The starting antibody Fv covered one helical face and a neighbouring loop of a bacterial RelE/ParE family toxin from a type II toxin-antitoxin system. This surface offered a tyrosine and a valine flanked by charged side chains.

Target sequence: MDFEIEKKELIELYTTGKSKRLPPGIAYKFVDRIERIKASKTIDDLRNPPSMNFEKMQGHDNTFSIRLNQQYRLIFIVEFADKEMKTGKVYVKEIWDHGKKY

Starting binder: VH: QVQLQESGPGLVAPSQSLSITCTVSGFSLTDYSLNWVRQPPGKGLEWLGMIFFSGKKFYNSALKSRLSISKDNSKSQVFLKMNSLHTDDTARYYCARQDDVFLDYWGQGTTLTVSS VL: DIVLTQSPASLSASVGETVTITCRASGNLGNELAWYQQKQGKSPQLLVYSASNLADGVPSRFSGSGSGTQYSLKINSLQPEDFGSYYCQHMGFFQVTFGGGTKLEIK

Backbone model:
Amino acid sequence: MDFEIEKKELIELYTTGKSKRLPPGIAYKFVDRIERIKASKTIDDLRNPPSMNFEKMQGHDNTFSIRLNQQYRLIFIVEFADKEMKTGKVYVKEIWDHGKKY
Amino acid sequence: QVQLQESGPGLVAPSQSLSITCTVSGFSLTDYSLNWVRQPPGKGLEWLGMIFFSGKKFYNSALKSRLSISKDNSKSQVFLKMNSLHTDDTARYYCARQDDVFLDYWGQGTTLTVSS
Amino acid sequence: DIVLTQSPASLSASVGETVTITCRASGNLGNELAWYQQKQGKSPQLLVYSASNLADGVPSRFSGSGSGTQYSLKINSLQPEDFGSYYCQHMGFFQVTFGGGTKLEIK
């Protein structure tokens, strides 16, 4: 699926693997998750592997999360292109730790 | 059912190049990243590099000028090349499947001896 | 880059004893630490992931703990098959690091 990373700090994390505020291991996880989004054909492909814990966020339109580790989640929005809400463009919003946004 | 098998030349002269093949079965290289790790005789484990399921590559920064990793998804094979071999490159070479941030399945390894 | 320092480098113990091996990191790992067992002449095998989770098929006498820069592997009631080498590992974005290893020998 096509994707876009909105935050400058997350673009830097994707391209360099470095972050002022996040542990080094999160860089690998973030890049891995972005590469899986890029390789996916439909949103349902993100259910594998189950360890990613792909979830729709309740109370938010077309907003989803996948687990980076036990503490951090990647938050993204999908602009769906089809009626069945299976394909579209992914907008990577933030990395979230229980109310703290990165 | 998941298996990894390394194969290589065994003995190589200094300054030559190494080529090792990892053949996998029981999973797809489009789903899992692979890592190369070596172990000199009687010593610890040293990571050499990885190839992502997507084909993106990363190398040990100390060795990256001499390393090249590639793969053929349709043949279930990953390739390690190392140039300008030294006797210090004598080691057992492993390929290992990555799941998340850990290496869950390892090949049996293949021994490389670099001898003048 | 992250440096992992294991201690002790070697350890002798008897069957039935409890041992603890430590791994100290040069920076915060966010609990992204794994432990591997390597028996003599064999390939490494995953024991623990994410600091404290046992890999499938690993006996409950193994346990991992720690956070931040300090991690431990504990083996309760050693069995003959537990002797070998143990390595900690962290995976950063561009670099994977192993500890120097701990050789566990029968007394």
């Amino acid at each position: 699926m096509d994707f876009e990373i909105e935050k400058k700090e997350l673009i830097e994390l994707y391209t360099t693997g470095k972050s002022k505020r996040l542990p080094p291991g999160i860089a690998y996880k973030f890049v891995d998750r972005i590469e899986r989004i890029k390789a996916s054909k439909t949103i349902d492909d993100l259910r594998n592997p189950p360890s990613m814990n792909f979830e729709k966020m309740q109370g938010h339109d077309n907003t989803f999360s996948i687990r980076l580790n036990q503490q951090y989640r990647l938050i993204f929005i999908v602009e769906f292109a089809d009626k069945e809400m299976k394909t579209g463009k992914v907008y990577v919003k933030e990395i979230w730790d229980h109310g703290k946004k990165y | 059912q998941v298996q990894l098998q390394e194969s290589g030349p065994g003995l190589v002269a200094p300054s030559q190049s190494l080529s090792i093949t990892c053949t996998v079965s029981g999973f797809s290289l489009t789903d899992y990243s692979l890592n190369w790790v070596r172990q000199p005789p009687g010593k610890g484990l040293e990571w050499l590099g990885m190839i992502f399921f997507s084909g993106k590559k990363f190398y040990n920064s100390a060795l990256k000028s001499r390393l090249s990793i590639s793969k053929d998804n349709s043949k279930s094979q990953v390739f390690l090349k190392m140039n300008s071999l030294h006797t210090d490159d004598t080691a057992r070479y492993y390929c290992a499947r990555q799941d998340d941030v850990f290496l869950d399945y390892w090949g049996q390894g293949t021994t490389l001896t670099v001898s003048s | 880059d992250i440096v992992l320092t294991q201690s002790p480098a070697s350890l002798s113990a008897s069957v039935g004893e409890t041992v603890t091996i430590t791994c100290r990191a040069s920076g915060n790992l966010g609990n992204e630490l794994a432990w591997y067992q390597q028996k003599q002449g064999k390939s490494p095998q995953l024991l623990v992931y994410s600091a404290s989770n046992l890999a499938d098929g690993v006996p409950s006498r193994f346990s991992g703990s720690g956070s931040g820069t300090q991690y431990s592997l504990k083996i309760n009631s050693l069995q003959p098959e537990d002797f070998g080498s143990y390595y900690c590992q962290h995976m950063g974005f561009f670099q994977v690091t192993f500890g120097g290893g701990t050789k566990l020998e029968i007394k």

Numbering is sequential along each chain, and residues without a heavy-chain or light-chain label belong to the target. Initially, CDR-H2 lay over Tyr28, Val31, Asp32, Glu35 and Arg36, CDR-H3 met Tyr28, Lys29 and Arg33, and CDR-L3 reached toward Thr16 and Gly17. All structures and binding changes were computed from predicted interfaces rather than measured. Each mutant was built on and compared with the baseline, the best design up to then.

## Mutant 1

Heavy-chain Ser33Arg/Ser54Gly/Val101Ile changed residues that respectively grazed Tyr28, hydrogen-bonded to Glu35, and rested against Tyr28 and Lys29. Light-chain Phe93Val shrank a side chain covering Thr16, Gly17, Ala27, Tyr28 and Val31. Together, the swaps were predicted to disfavor binding. No reliable pose emerged to show why, and the baseline stayed.

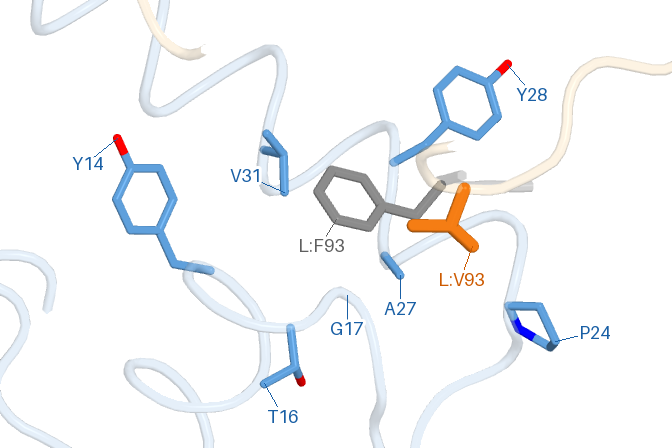
Light-chain Phe93Val near Thr16, Tyr28 and Val31, with the old side chain gray, the new one orange and target residues blue. In every panel, a dashed line is a polar contact in that particular model; only those that persist from model to model count as bonds in the text.

## Mutant 2

Light-chain Gly92Ala added a methyl group where glycine had skimmed Pro24, Gly25 and Tyr28. Introducing it left predicted affinity about unchanged, and it was not kept. The pose was uncertain, but a small addition seemed tolerable here.

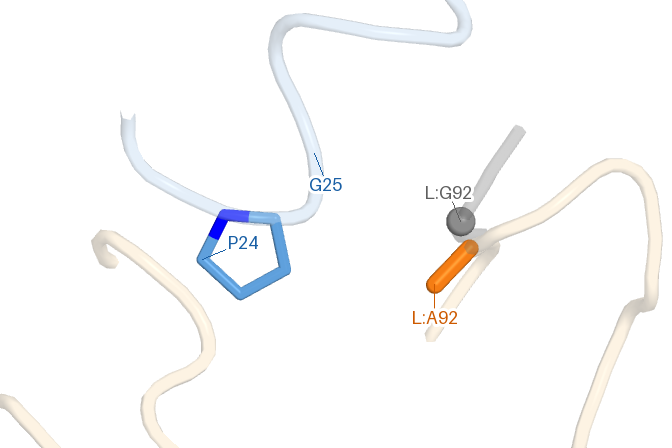
Light-chain Gly92Ala beside Pro24 and Gly25.

## Mutant 3

Heavy-chain Ser54Thr/Asp100Tyr altered the hydrogen-bond partner of Glu35 and the salt-bridge partner of Lys29 and Arg33. Light-chain Phe93Asn/Phe94Glu replaced the ring between Thr16 and Val31 and another that brushed Thr16. Against the baseline, computed binding was worse. Lost charge pairing may have contributed, though no dependable structure supported this.

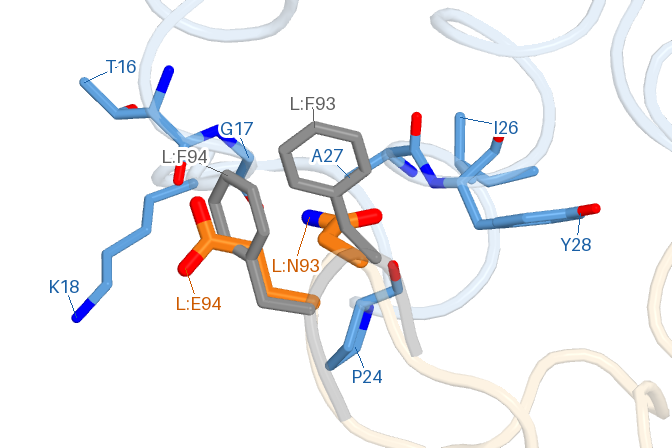
Light-chain Phe93Asn/Phe94Glu overlaid on the earlier pose, near Thr16, Gly17 and Tyr28.

## Mutant 4

Heavy-chain Asp99Glu lengthened a residue with no steady target contact, while light-chain Phe93Asn removed the ring lying against Tyr28 and its neighbours. With both in place, predicted binding was stronger, and this became the baseline.

The glutamate still lacked a steady partner, whereas the asparagine met Pro24 through packing and a backbone hydrogen bond. Heavy-chain Gln98 and Val101 left Tyr28, heavy-chain Phe58 reached it, and light-chain Phe94 occupied the vacated patch. The gain may have reflected this rearrangement, and neither swap could be credited alone.

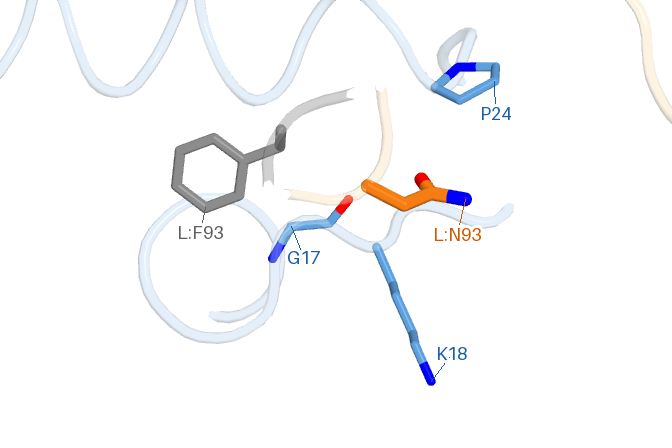
Light-chain Phe93Asn near Gly17, Lys18 and Pro24, with the earlier binder overlaid on the mutant's pose.

## Mutant 5

Heavy-chain Phe53Tyr/Lys56Gly changed a ring touching Glu35 and Arg36 and a lysine lying along Val31 and Glu35. Light-chain Phe94Leu replaced a ring contacting Tyr14, Thr16, Gly17, Ala27, Tyr28 and Val31. The combination was predicted to disfavor binding strongly. Without a trustworthy pose, lost lysine packing remained only one possible cause.

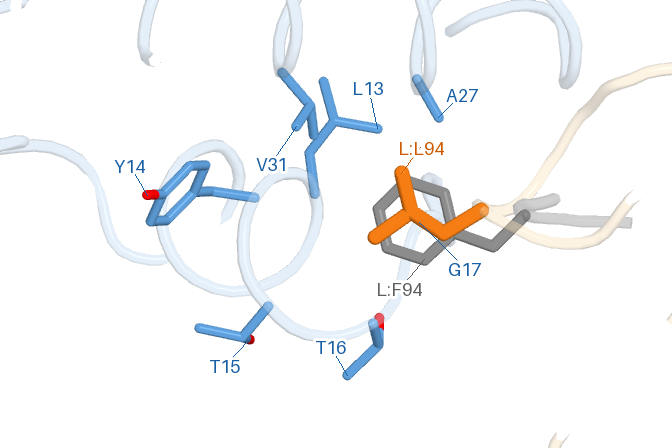
Light-chain Phe94Leu among Tyr14, Thr16, Ala27 and Val31.

## Mutant 6

Heavy-chain Phe52Leu/Phe53Leu/Lys56Val and light-chain Phe94Tyr changed the same three positions, plus the ring over Tyr28, Val31 and Asp32. Introducing them sharply lowered predicted affinity. The mutant could not be placed confidently, but shrinking three CDR-H2 side chains plausibly loosened the fit against the helix.

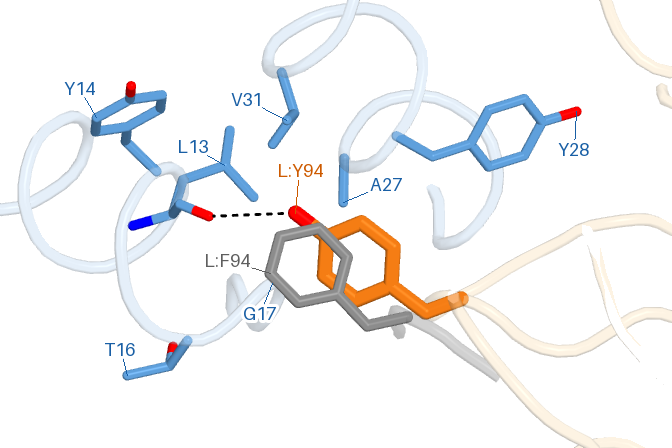
Light-chain Phe94Tyr near Tyr14, Tyr28 and Val31.

## Mutant 7

Heavy-chain Ser54Gly/Val101Leu removed the hydroxyl bonded to Glu35 and enlarged a side chain touching Lys29. Light-chain Phe94Ala cut back the broadly packed ring. Compared with the baseline, computed binding was better, and all three swaps were carried forward.

The glycine backbone hydrogen-bonded to Glu35 and Lys38, while heavy-chain Gly55 gained a bond to Glu35 and heavy-chain Lys56 one to the Tyr14 backbone. The leucine spanned Gly25, Tyr28 and Lys29, and the alanine made a backbone bond with Gly17. Smaller residues may have let both loops approach more closely, although no swap was isolated.

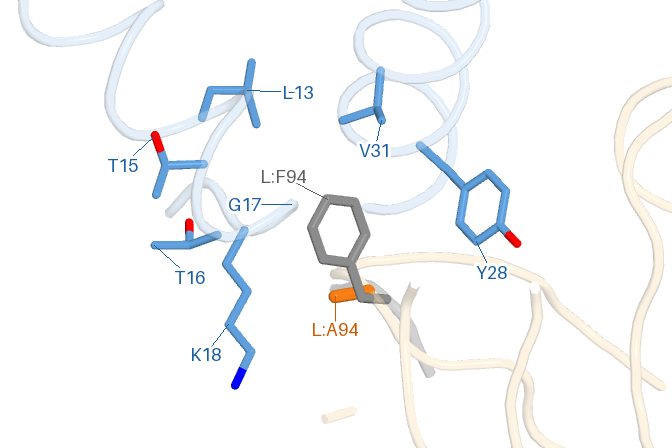
Light-chain Phe94Ala near Gly17, Lys18 and Tyr28.

## Mutant 8

Heavy-chain Gly54Lys/Lys56Ser replaced the glycine bonded to Glu35 and Lys38 and the lysine reaching past Val31 to the Tyr14 and Thr15 backbone. With this pair in place, modelled binding was far weaker than for the baseline. The pose was unresolved, but serine was probably too short for that reach, and the new lysine may have repelled Lys38.

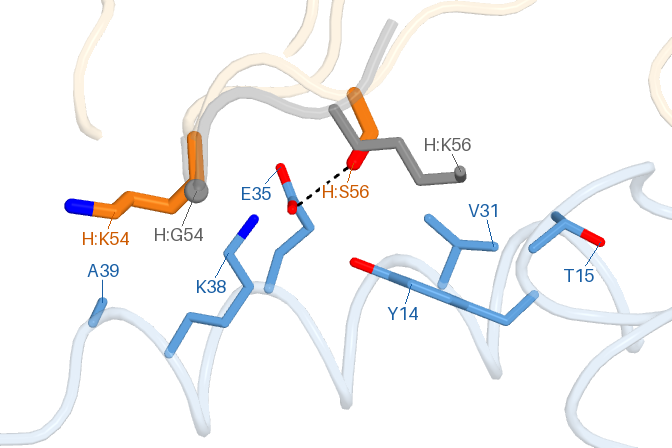
Heavy-chain Gly54Lys/Lys56Ser with Tyr14, Thr15, Glu35 and Lys38.

## Mutant 9

Heavy-chain Phe52Ile removed a ring spanning Tyr28, Val31, Asp32 and Glu35, while light-chain Gly92Ala changed a glancing contact around Pro24. These swaps were predicted to disfavor binding heavily. No firm pose resulted, but suspicion fell on the isoleucine because the alanine had been neutral on an earlier baseline.

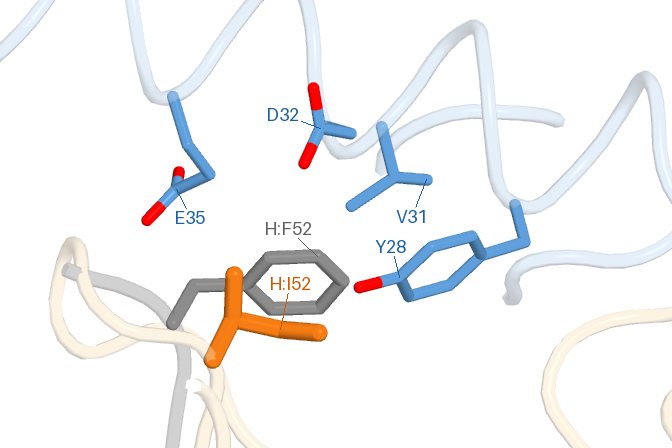
Heavy-chain Phe52Ile over Tyr28, Val31, Asp32 and Glu35.

## Mutant 10

Heavy-chain Asp31Leu/Gly54Ile/Asp100Ile changed residues that respectively brushed Arg36, bonded to Glu35 and Lys38, and paired with Lys29. Light-chain Gly92Arg added bulk near Pro24, Gly25 and Tyr28. Introducing the four greatly lowered predicted affinity. Crowding and a lost salt bridge were plausible causes, with no credible pose to separate them.

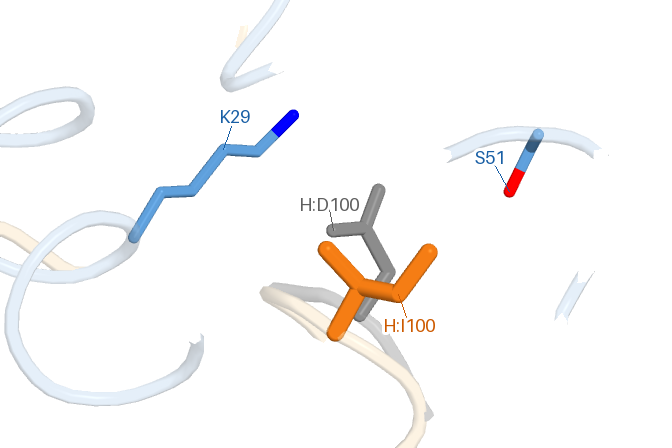
Heavy-chain Asp100Ile overlaid on the earlier pose, beside Lys29 and Ser51.

## Mutant 11

Heavy-chain Phe52Ile alone replaced the ring lying across Tyr28, Val31, Asp32 and Glu35. Relative to the baseline, computed binding was far worse. Isoleucine touched only Glu35, heavy-chain Gly54 lost its bonds to Glu35 and Lys38, and heavy-chain Lys56 released Thr15. The flat ring apparently both covered the helix and positioned the surrounding loop, which a branched side chain could not do.

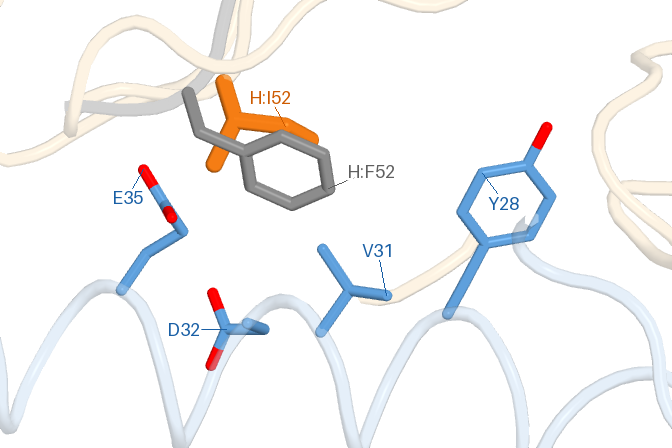
Heavy-chain Phe52Ile facing Tyr28, Val31, Asp32 and Glu35.

## Mutant 12

Heavy-chain Phe53Val trimmed the adjacent ring, which lay against Asp32, Glu35 and Arg36. With valine in place, predicted binding was far stronger, making this the baseline. Valine kept contact with Glu35 and Arg36, the heavy-chain Asp31 backbone bonded to Arg36, and light-chain Val96 reached Tyr28. A compact side chain probably seated better on this charged stretch.

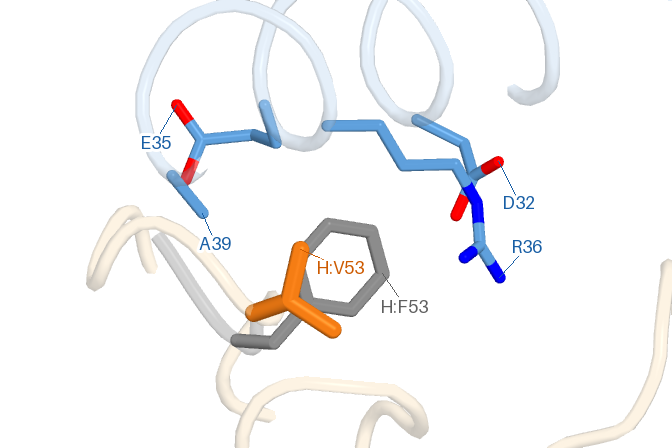
Heavy-chain Phe53Val beside Asp32, Glu35 and Arg36.

## Mutant 13

Light-chain Met91Ile put a branched residue where methionine leaned on Tyr28. The swap had a neutral predicted influence on binding and was not kept. Isoleucine still met Tyr28, and changes elsewhere may have cancelled out: heavy-chain Phe58 gained Thr16 and heavy-chain Gln98 gained Tyr28, while light-chain Val96 left Tyr28 and light-chain Glu32 lost its salt bridge to Lys29.

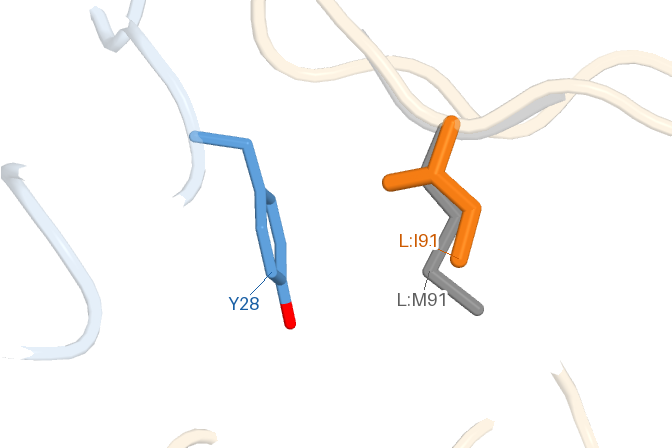
Light-chain Met91Ile against Tyr28.

## Mutant 14

Heavy-chain Val53Leu/Gly54Asn enlarged the residues contacting Glu35, Arg36 and Lys38. Light-chain Asn93Asp added charge at a position loosely touching Gly17, Lys18, Ser19 and Pro24. Introducing these swaps lowered predicted affinity steeply. The geometry was uncertain, though the CDR-H2 turn may have lacked room for larger residues.

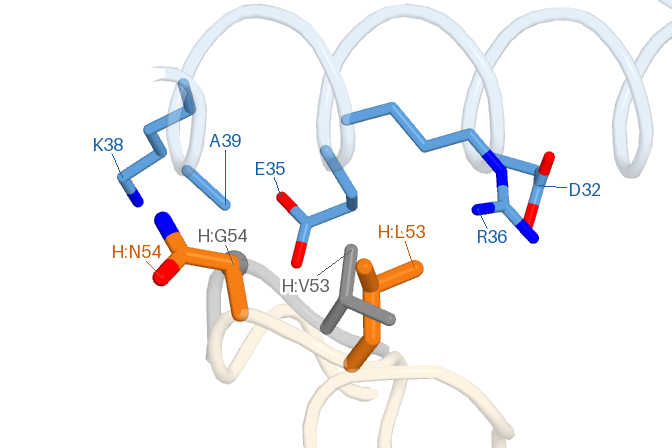
Heavy-chain Val53Leu/Gly54Asn near Glu35, Arg36 and Lys38.

## Mutant 15

Heavy-chain Asp31Ser/Phe58Trp changed the backbone partner of Arg36 and a ring over Gly17, Tyr28 and Val31. Light-chain Met91Leu/Asn93Tyr changed a Tyr28 contact and the asparagine skimming the target loop. Against the baseline, computed binding was better, and all four were kept.

The first three positions retained their contacts. The tyrosine lay along Lys18, Ser19, Pro23, Pro24 and Ala27 and hydrogen-bonded to the Ser19 and Leu22 backbone. Light-chain Glu32 traded Lys29 for the Gly25 backbone, and light-chain Ala94 lost its Gly17 bond. A ring with a hydroxyl plausibly suited the prolines and exposed backbone, but its contribution was not isolated.

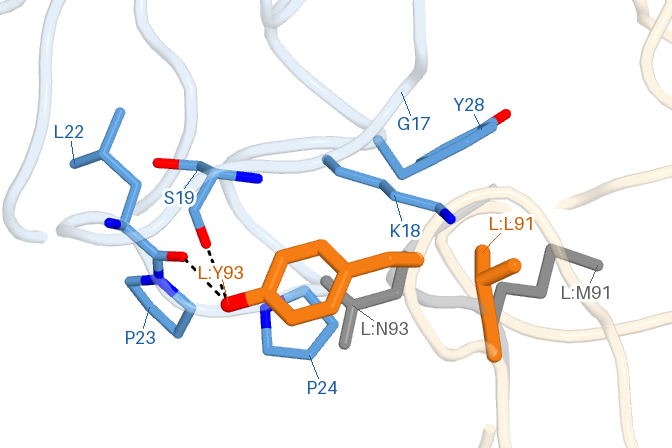
Light-chain Met91Leu/Asn93Tyr with Ser19, Leu22, Pro23, Pro24 and Tyr28.

## Mutant 16

Heavy-chain Ser31Asp/Gly54Tyr/Gln98Trp/Asp100Ile changed, in order, the partners of Arg36, of Glu35 and Lys38, of Tyr28, and of Lys29. With these in place, predicted binding was far weaker than for the baseline.

Tryptophan hydrogen-bonded to Tyr28, and tyrosine rested on Glu35 and Ala39. However, heavy-chain positions 31, 54 and 55 lost their backbone bonds, and the Lys29 salt bridge gave way to simple packing. The new contacts apparently could not repay these polar losses.

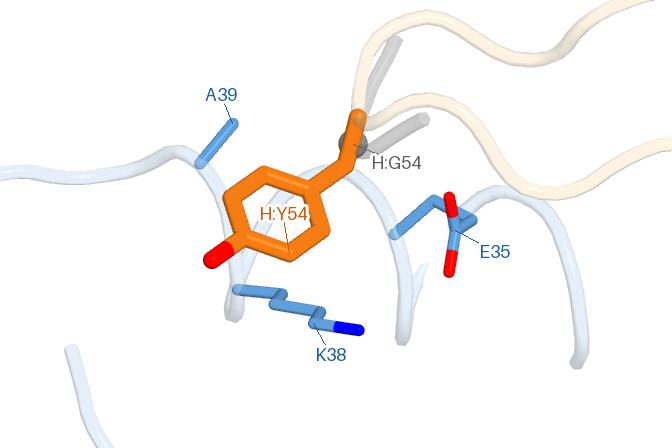
Heavy-chain Gly54Tyr near Glu35, Lys38 and Ala39.

## The resulting design

Mutant 15 was the overall best, with predicted binding far better than the start. It carried heavy-chain Asp31Ser/Phe53Val/Ser54Gly/Phe58Trp/Asp99Glu/Val101Leu and light-chain Met91Leu/Phe93Tyr/Phe94Ala.

Final binder: VH: QVQLQESGPGLVAPSQSLSITCTVSGFSLTSYSLNWVRQPPGKGLEWLGMIFVGGKKWYNSALKSRLSISKDNSKSQVFLKMNSLHTDDTARYYCARQEDLFLDYWGQGTTLTVSS VL: DIVLTQSPASLSASVGETVTITCRASGNLGNELAWYQQKQGKSPQLLVYSASNLADGVPSRFSGSGSGTQYSLKINSLQPEDFGSYYCQHLGYAQVTFGGGTKLEIK

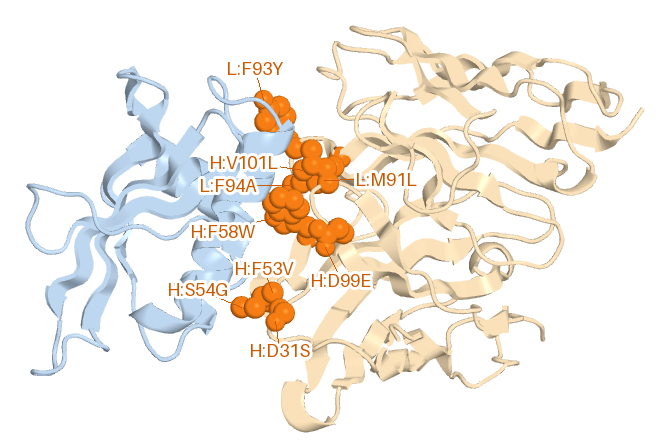
The whole final complex, with the target pale blue, the binder pale orange and side chains that differ from the start as orange spheres.

## What the predictions favored

The clearest preferences, each isolated by a single swap, were phenylalanine over isoleucine at heavy-chain 52 and compact valine over phenylalanine at heavy-chain 53. The better designs also used heavy-chain Gly54 for backbone bonds to Glu35 and Lys38, long heavy-chain Lys56 to reach Tyr14, and acidic heavy-chain Asp100 opposite Lys29. The best surrounded Tyr28 with hydrophobic residues at heavy-chain 58 and 101 and light-chain 91, and laid light-chain Tyr93 along the target loop beside a small light-chain Ala94. These latter preferences rested on combined swaps and were less certain.

The predictions argued against losing the heavy-chain Phe52 ring and, more tentatively, against enlarging heavy-chain Gly54, shortening heavy-chain Lys56 or removing the heavy-chain Asp100 charge.